# Sequence changes in a nanobody directed at thymidylate synthase

Target, thymidylate synthase from Cytophagales: MSTKYKLSDQQVSTSFSEESVILNHTKGTYYNLNEVGTLIWNVLQKQEADAPFLAEKVAEEYDVSAHECLPDIQSVLDDLVNEQLVEKIQ

Starting nanobody (VHH), numbered sequentially rather than by an antibody scheme: EVQLVESGGGLVQPGRSLTLSCAASGFTVGLAVMGWYRQAPGKQRELVAAIYRDKTNYADSVKGRFTISRDNAKNSIYLQMNSLRPEDTALYYCAAQPLYSIRDKTYWGQGTQVTVSS

The two are predicted to dock like this:
């Protein structure tokens, strides 16, 4: 369980408060992240991270445990990878 | 897959109480905006109550009578309905909007019927 993730070079993004707007400039599509997605996005802007690390960061801000929210974190990471906004590091 | 399963509806007399439950799976209720909506025959679906982190919101018509709550351990939300009136008769739906979506998406349950009648 140590797959790490990083932001793709196929996107540009900006954050407003607790939301982010992302352009996949290869596909020409825009995405909006709400507050939990933006928290994850902001971590990945500063460092590579795996899902357990991101779940711990979410648990610091929300009334959830890292264990209970890990599947949620994996779900959003999968969506970001599928849209080529985030890449897996093997 | 996301599932929302409502329960607790029924036929009750005016002035009585009911508690609705919504068990969620496929996401964590603490990472979503959770809500109860209702739809009476011939009317549009309307928001009844919502819960988001530590904040709650109520329709004016139910304020003071209905209480929404969340139980993170059971991954569930509830609607306590007191002082029920005939106009509260409706199909009640649980709804969820995860706070980590990259696409706006609302998930809906099948609904549970509440009928308030003499």
């Amino acid at each position: 369980m140590s797959t790490k993730y990083k932001l793709s070079d196929q996107q540009v993004s900006t954050s407003f408060s607790e939301e982010s707007v992302i352009l996949n400039h290869t596909k020409g599509t825009y995405y909006n992240l709400n507050e939990v997605g933006t928290l994850i996005w902001n971590v990945l802007q500063k460092q590579e991270a795996d899902a357990p690390f991101l779940a711990e960061k979410v648990a610091e801000e929300y009334d959830v445990s890292a264990h209970e929210c890990l599947p949620d974190i994996q779900s959003v990471l999968d969506d970001l990878v599928n849209e080529q906004l985030v890449e897996k590091i093997q | 897959e996301v599932q929302l399963v409502e329960s607790g509806g029924g036929l009750v007399q005016p002035g009585r109480s009911l508690t609705l439950s919504c068990a969620a799976s496929g996401f964590t209720v603490g990472l979503a905006v959770m809500g109860w909506y209702r739809q009476a025959p011939g009317k549009q679906r309307e928001l009844v109550a919502a819960i988001y982190r530590d904040k709650t919101n109520y329709a004016d018509s139910v304020k003071g009578r209905f209480t929404i709550s969340r139980d993170n351990a059971k991954n569930s939300i509830y609607l306590q309905m007191n002082s029920l009136r005939p106009e509260d008769t409706a199909l009640y739906y649980c709804a969820a909007q995860p706070l980590y979506s990259i696409r706006d998406k609302t998930y809906w349950g099948q609904g549970t019927q509440v009928t308030v009648s003499s």

All structures and binding outcomes here are computed predictions, not measurements.

(1) The first design carries L99F/R103D, both in CDR3. In the starting binder, L99 lies against target E35 and V36, and R103 forms a salt bridge with target E83. With these changes, predicted affinity worsens, and the starting binder remains the incumbent. The variant cannot be placed reliably on the target. Aspartate may be repelled by E83, or phenylalanine may fit the leucine site poorly, but the effects cannot be separated.

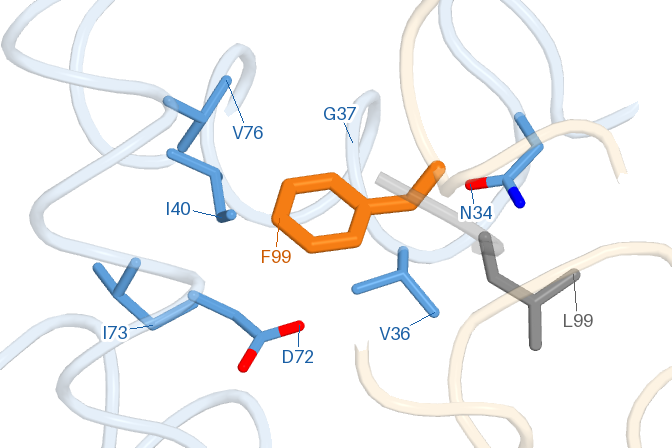
L99F near target N34, V36 and G37, with the old side chain gray, the new one orange and target residues blue. These views use one predicted model apiece and draw its polar contacts as dashes; a bond that most other predictions lack is treated as absent in the text.

(2) G30S/R103Q alters a CDR1 glycine that grazes target Y62 and V64, along with the arginine paired with target E83. Once these changes are in the sequence, affinity is expected to be lower. No dependable binding geometry emerges. Glutamine may give up the charge pairing without supplying anything in its place, although the serine could also contribute.

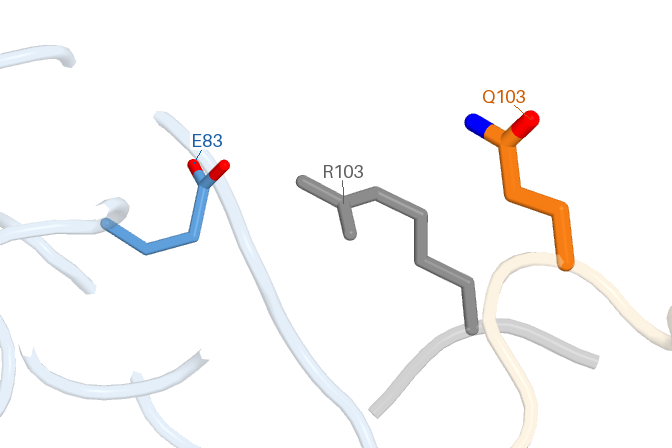
R103Q beside target E83, with the variant superimposed on the earlier design's pose.

(3) Y52S/R103F replaces a CDR2 tyrosine that rests on and hydrogen-bonds to target E35, and again removes the arginine facing E83. In the presence of this pair, modelled binding appears enhanced, and the design becomes the incumbent. F103 lies against target D79 and E83, while S52 scarcely reaches E35. Binder R53 gains a salt bridge to target E61 and binder I102 now meets E83, although binder residues 98 to 100 lose backbone hydrogen bonds to target N34. Aromatic packing along the target helix may compensate for the lost charge pair, but neither change can be credited alone.

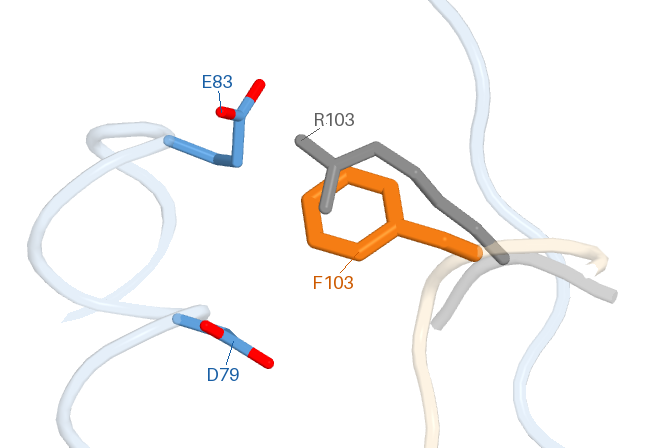
R103F with target D79 and E83.

(4) Y100K/I102V changes the middle of CDR3. Y100 contacts target V36, D72 and V76 and hydrogen-bonds to D72, while I102 sits among target Y31, L33, D79, L80 and E83. The binder with these changes is predicted to underperform the incumbent by a wide margin. Its position on the target is uncertain. Both replacements reduce nonpolar bulk, which probably leaves the hydrophobic residues here poorly covered.

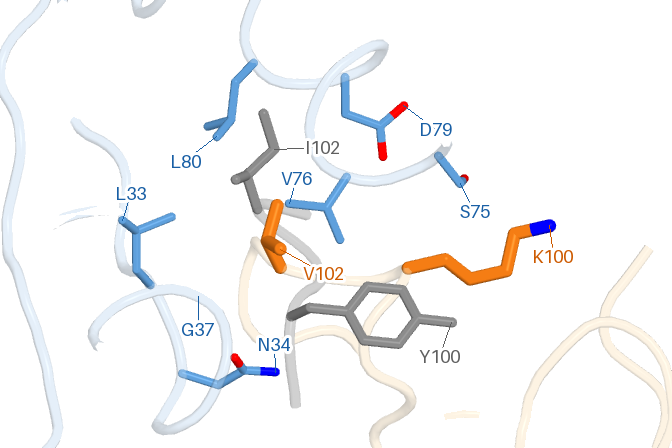
Y100K/I102V with target residues including L33, V76, D79 and L80.

(5) S52R/R53W acts on CDR2, where S52 brushes target E35, and R53 rests on target Y62 while engaging E61 through a salt bridge and a hydrogen bond to its backbone. The predicted effect on binding is an impairment. R52 only skims target E18. W53 hydrogen-bonds to E35 and contacts target E35, V36 and Y62, but these interactions may not repay the loss of those with E61.

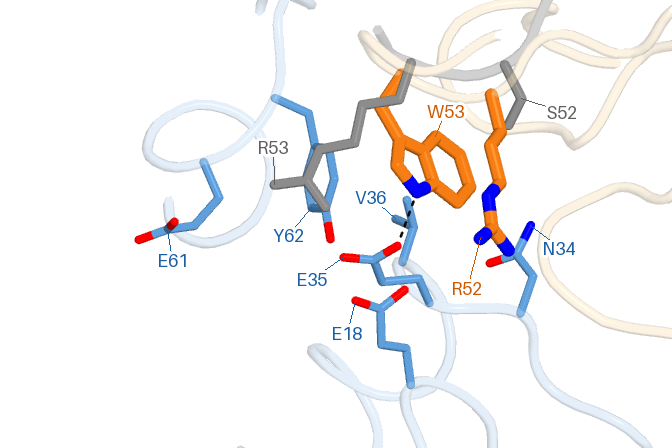
S52R/R53W with target E18, E35, V36, E61 and Y62.

(6) S52I alone changes the serine at the fringe of target E35. Introducing it brings a decline in predicted binding, so S52 stays. Isoleucine makes no closer contact with E35, and binder R53 loses its salt bridge to target E61. A bulky residue at 52 may keep the neighboring arginine from its preferred position.

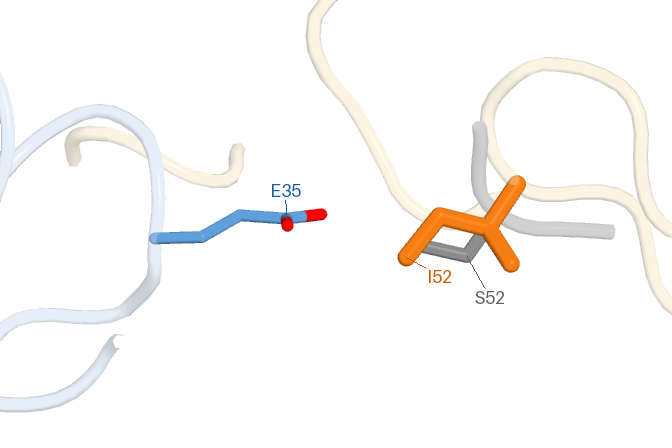
S52I beside target E35.

(7) P98L replaces a CDR3 proline that has only marginal contact with target N34. With this change, predicted affinity improves, and P98L joins Y52S/R103F in the incumbent. L98 makes a backbone hydrogen bond to N34. Because the side chain gains no packing on the target, the benefit may come from relieving proline's constraint on the loop.

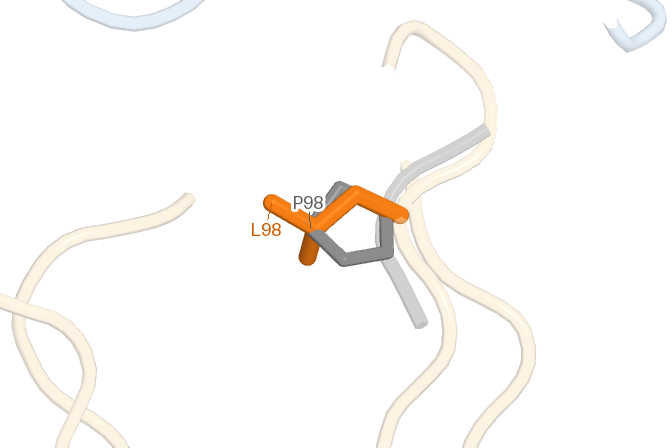
P98L, with no target residue near enough to be drawn.

(8) Y100R exchanges the tyrosine that covers target V36 and V76 and hydrogen-bonds to D72. Once arginine is in the sequence, affinity is expected to be far lower. No reliable complex is obtained. As with lysine in design 4, a positive charge near D72 seems a poor substitute for an aromatic ring against the valines.

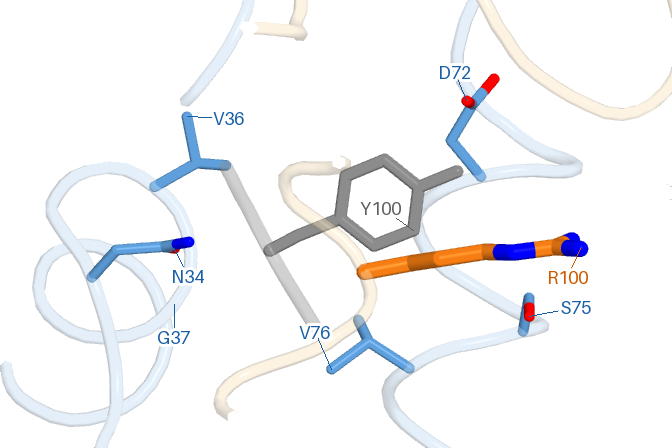
Y100R overlaid on the earlier design's pose, near target V36, D72 and V76.

(9) L99A shortens the leucine that lies against target E35 and V36 and forms main-chain hydrogen bonds with V36 and G37. In its presence, modelled binding appears greatly diminished. A99 still touches V36 but loses the E35 contact and the hydrogen bonds, and binder T28 no longer rests on target V64. The leucine side chain probably seats the loop so that its backbone can meet the start of the target helix.

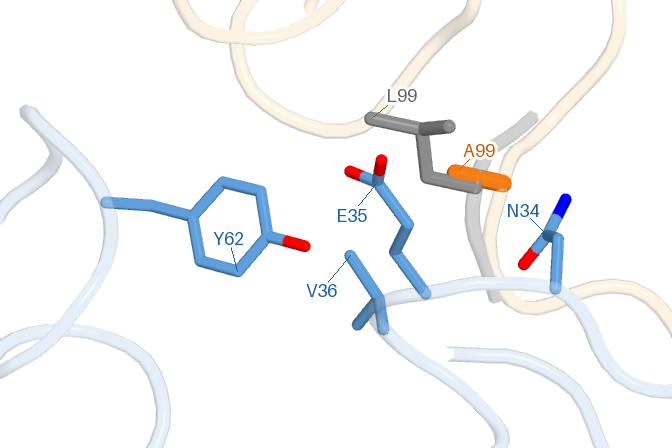
L99A with target N34, E35, V36 and Y62.

(10) T28I/R53W alters a CDR1 threonine that touches target V64 and hydrogen-bonds to D72 through both side chain and backbone, together with the arginine on target E61 and Y62. This binder is predicted to fall far short of the incumbent. I28 contacts target V64, C69 and D72 and keeps the backbone bond, but has no hydroxyl to offer D72. W53 retains only Y62. Lost polar interactions at either site could account for the result.

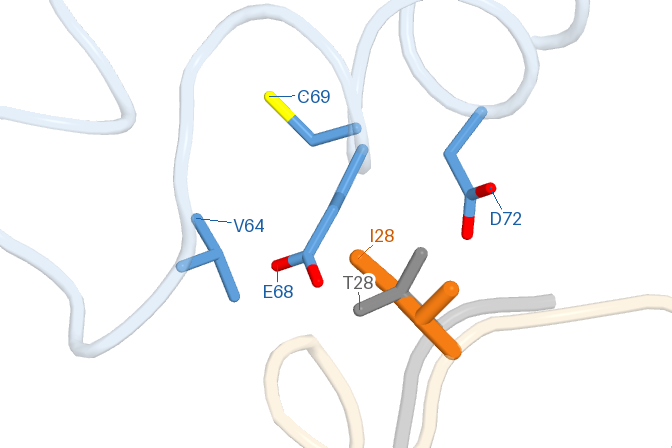
T28I with target V64, E68, C69 and D72.

(11) V33S changes a CDR1 valine that has no persistent contact with the target. The predicted effect on binding is an improvement, and V33S is carried forward in the incumbent. S33 makes no lasting contact either, so the interface contacts do not explain the gain.

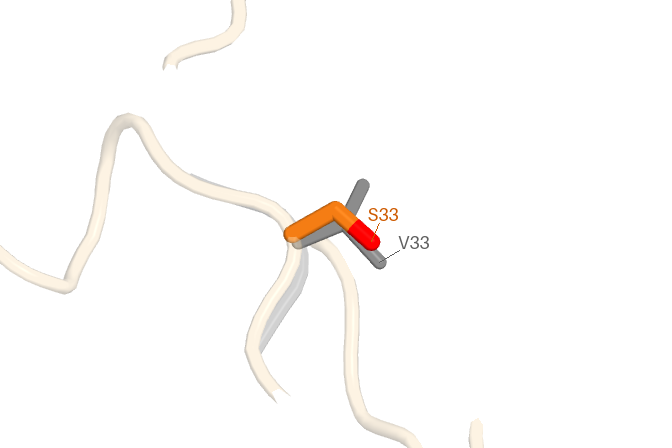
V33S, with no target residue close enough to show.

(12) F103Y adds a hydroxyl to the ring lying against target D79 and E83. Introducing it yields essentially no shift in predicted binding, and the incumbent keeps F103. Y103 preserves the packing and adds a hydrogen bond to E83. The ring seems to be what matters, perhaps because the new bond merely replaces bonds to water.

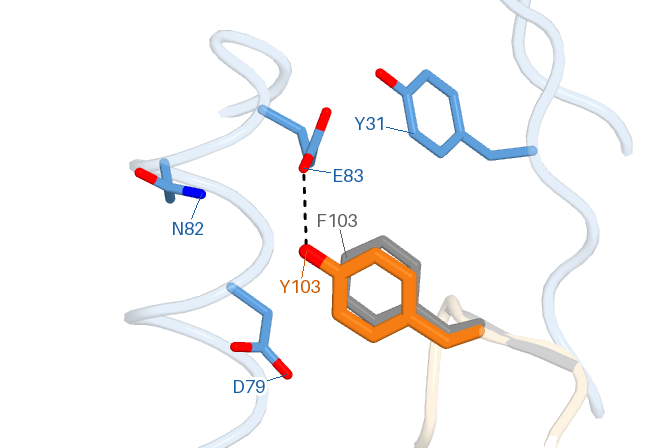
F103Y with target Y31, D79, N82 and E83.

(13) L98M/S101N changes CDR3 residues that lightly brush the target, L98 at N34 and S101 at N32 and L33. Predicted affinity is roughly maintained, and neither change is kept. M98 and Y100 make backbone hydrogen bonds to N34, and N101 remains peripheral. Binder L31 gains contact with target C69, while binder I102 loses target Y31. These small shifts may offset one another.

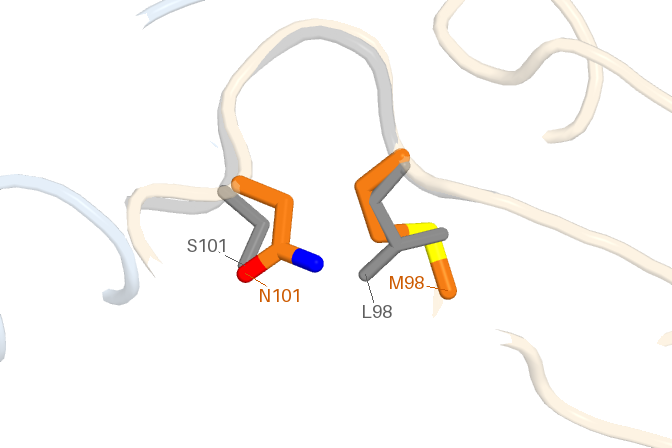
L98M/S101N, with no target residue within drawing range.

(14) L99W/I102Y places large aromatics where leucine meets target E35 and V36 and where isoleucine sits among target Y31, L33, D79, L80 and E83. Once both are in the sequence, affinity is expected to be much lower. The variant has no well-defined placement on the target. Crowding is a plausible cause at either site, and would agree with the result for L99F/R103D.

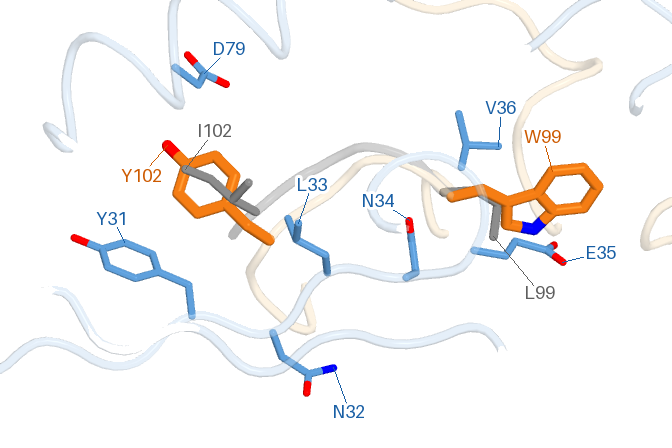
L99W/I102Y with target residues including Y31, L33, E35, V36 and D79.

(15) R53N/I102V shortens both the arginine engaging target E61 and Y62 and the isoleucine spanning target Y31, L33, D79, L80 and E83. In the presence of these changes, modelled binding appears sharply diminished. N53 keeps only Y62, V102 keeps only L33 and L80, and binder T28 loses its hydrogen bond to the backbone of target E68. Both new side chains seem too short for their sites, though their shares of the loss are unknown.

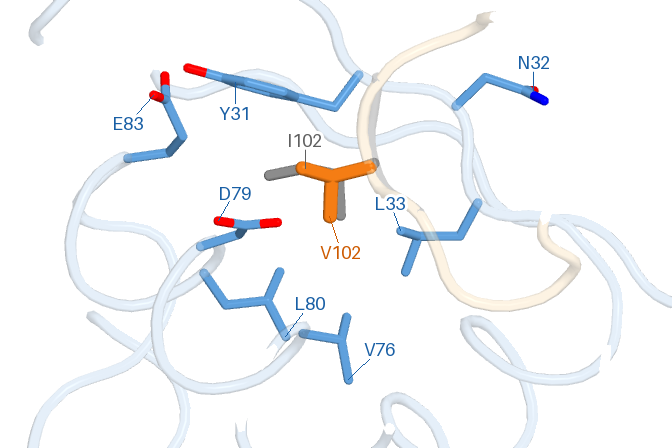
I102V with target Y31, L33, D79, L80 and E83.

(16) G30V adds a side chain where glycine only skirts target Y62 and V64. The binder with this change is predicted to roughly match the incumbent, which is retained. V30 settles against V64 while binder L31 loses that same contact, suggesting an exchange with little net benefit.

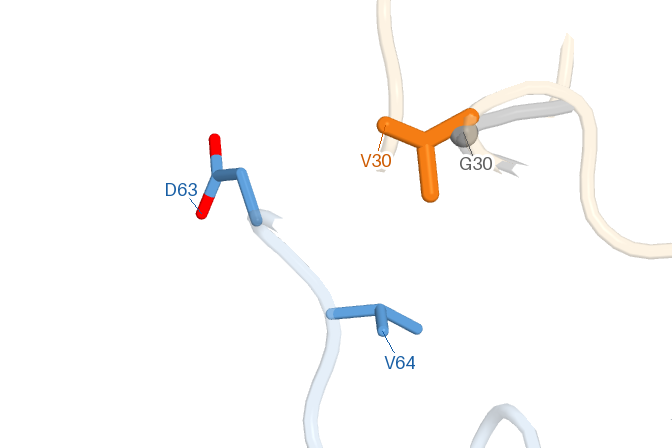
G30V beside target D63 and V64.

(17) F27L replaces a CDR1 phenylalanine that hardly reaches target D72. The predicted effect on binding is a severe impairment. L27 is equally peripheral, but binder T28 loses its hydrogen bond to the backbone of target E68. Direct contacts at 27 do not explain so large a loss; the ring may support the shape of CDR1 from within.

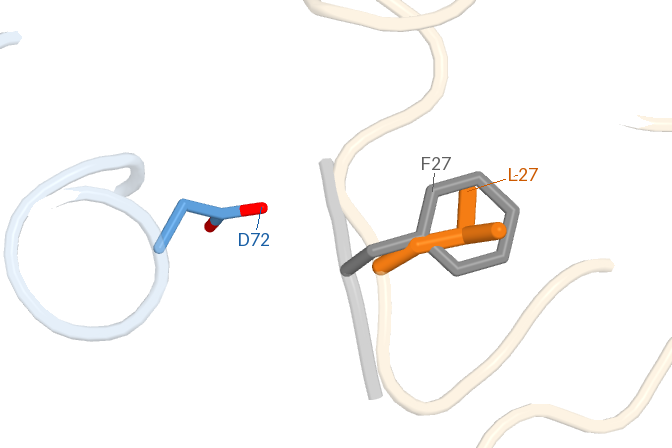
F27L near target D72.

(18) L98I/Y100R changes the leucine at the edge of target N34 and the tyrosine on target V36, D72 and V76. Introducing the pair gives a steep decline in predicted binding, and the incumbent stands. No trustworthy arrangement of the complex is found. Y100R alone also causes a large predicted loss in design 8, so little can be inferred about L98I.

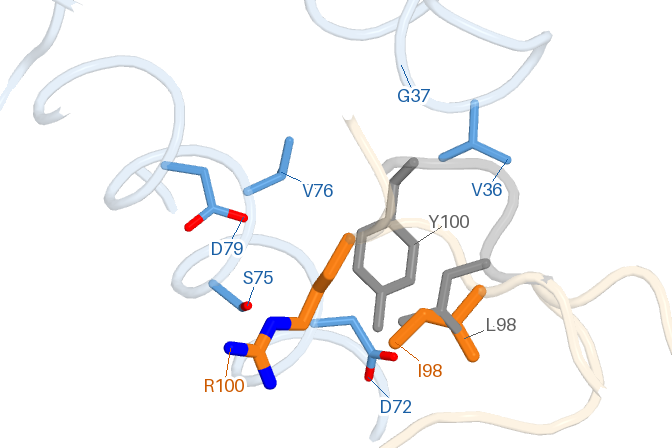
L98I/Y100R superimposed on the earlier design's pose, near target V36, D72, V76 and D79.

The best design overall is design 11, which carries V33S/Y52S/P98L/R103F and is predicted to bind far better than the starting nanobody, with a confidently modelled interface.

Final sequence: EVQLVESGGGLVQPGRSLTLSCAASGFTVGLASMGWYRQAPGKQRELVAAISRDKTNYADSVKGRFTISRDNAKNSIYLQMNSLRPEDTALYYCAAQLLYSIFDKTYWGQGTQVTVSS

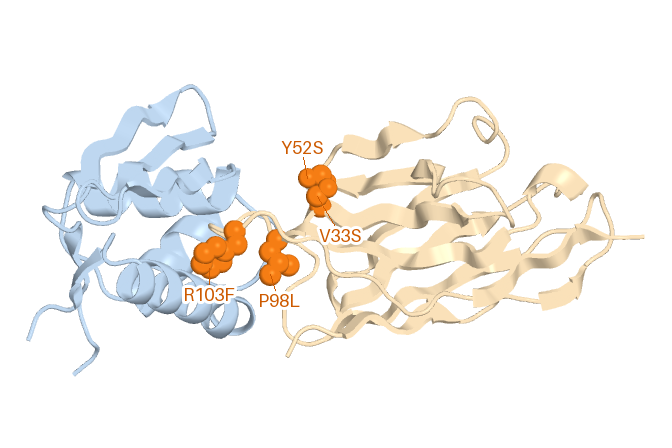
The final complex, with the target pale blue, the binder pale orange and side chains that differ from the start as orange spheres.

The predictions favor a binder whose CDR3 covers the target's nonpolar residues with closely fitted side chains. Leucine at 99 lies on target E35 and V36, with its backbone bonded to V36 and G37. Tyrosine at 100 covers target V36 and V76 and hydrogen-bonds to D72, and isoleucine at 102 fills the site around target Y31, L33 and L80. At 103, either phenylalanine or tyrosine suits the surface of target D79 and E83.

Outside CDR3, the models favor specific polar partners: threonine at 28 for target D72 and the E68 backbone, and arginine at 53 for target E61. The evidence for binder positions 28, 53 and 102 comes only from paired changes. Binder L31, against target V58, Y62, V64 and D72, and framework N72, hydrogen-bonded to target D63, also belong to the interface but are untested. Phenylalanine at 27, serine at 33 and 52, and leucine or methionine at 98 are favored despite little direct contact.

The predictions argue against a basic residue at 100, however acidic the target surface, and against shrinking binder F27 or L99 or adding bulk at 52. Designs with large aromatics at 99 or 102, or without the arginine at 53, also fare poorly. An added hydrogen bond or packing contact does not by itself raise predicted affinity.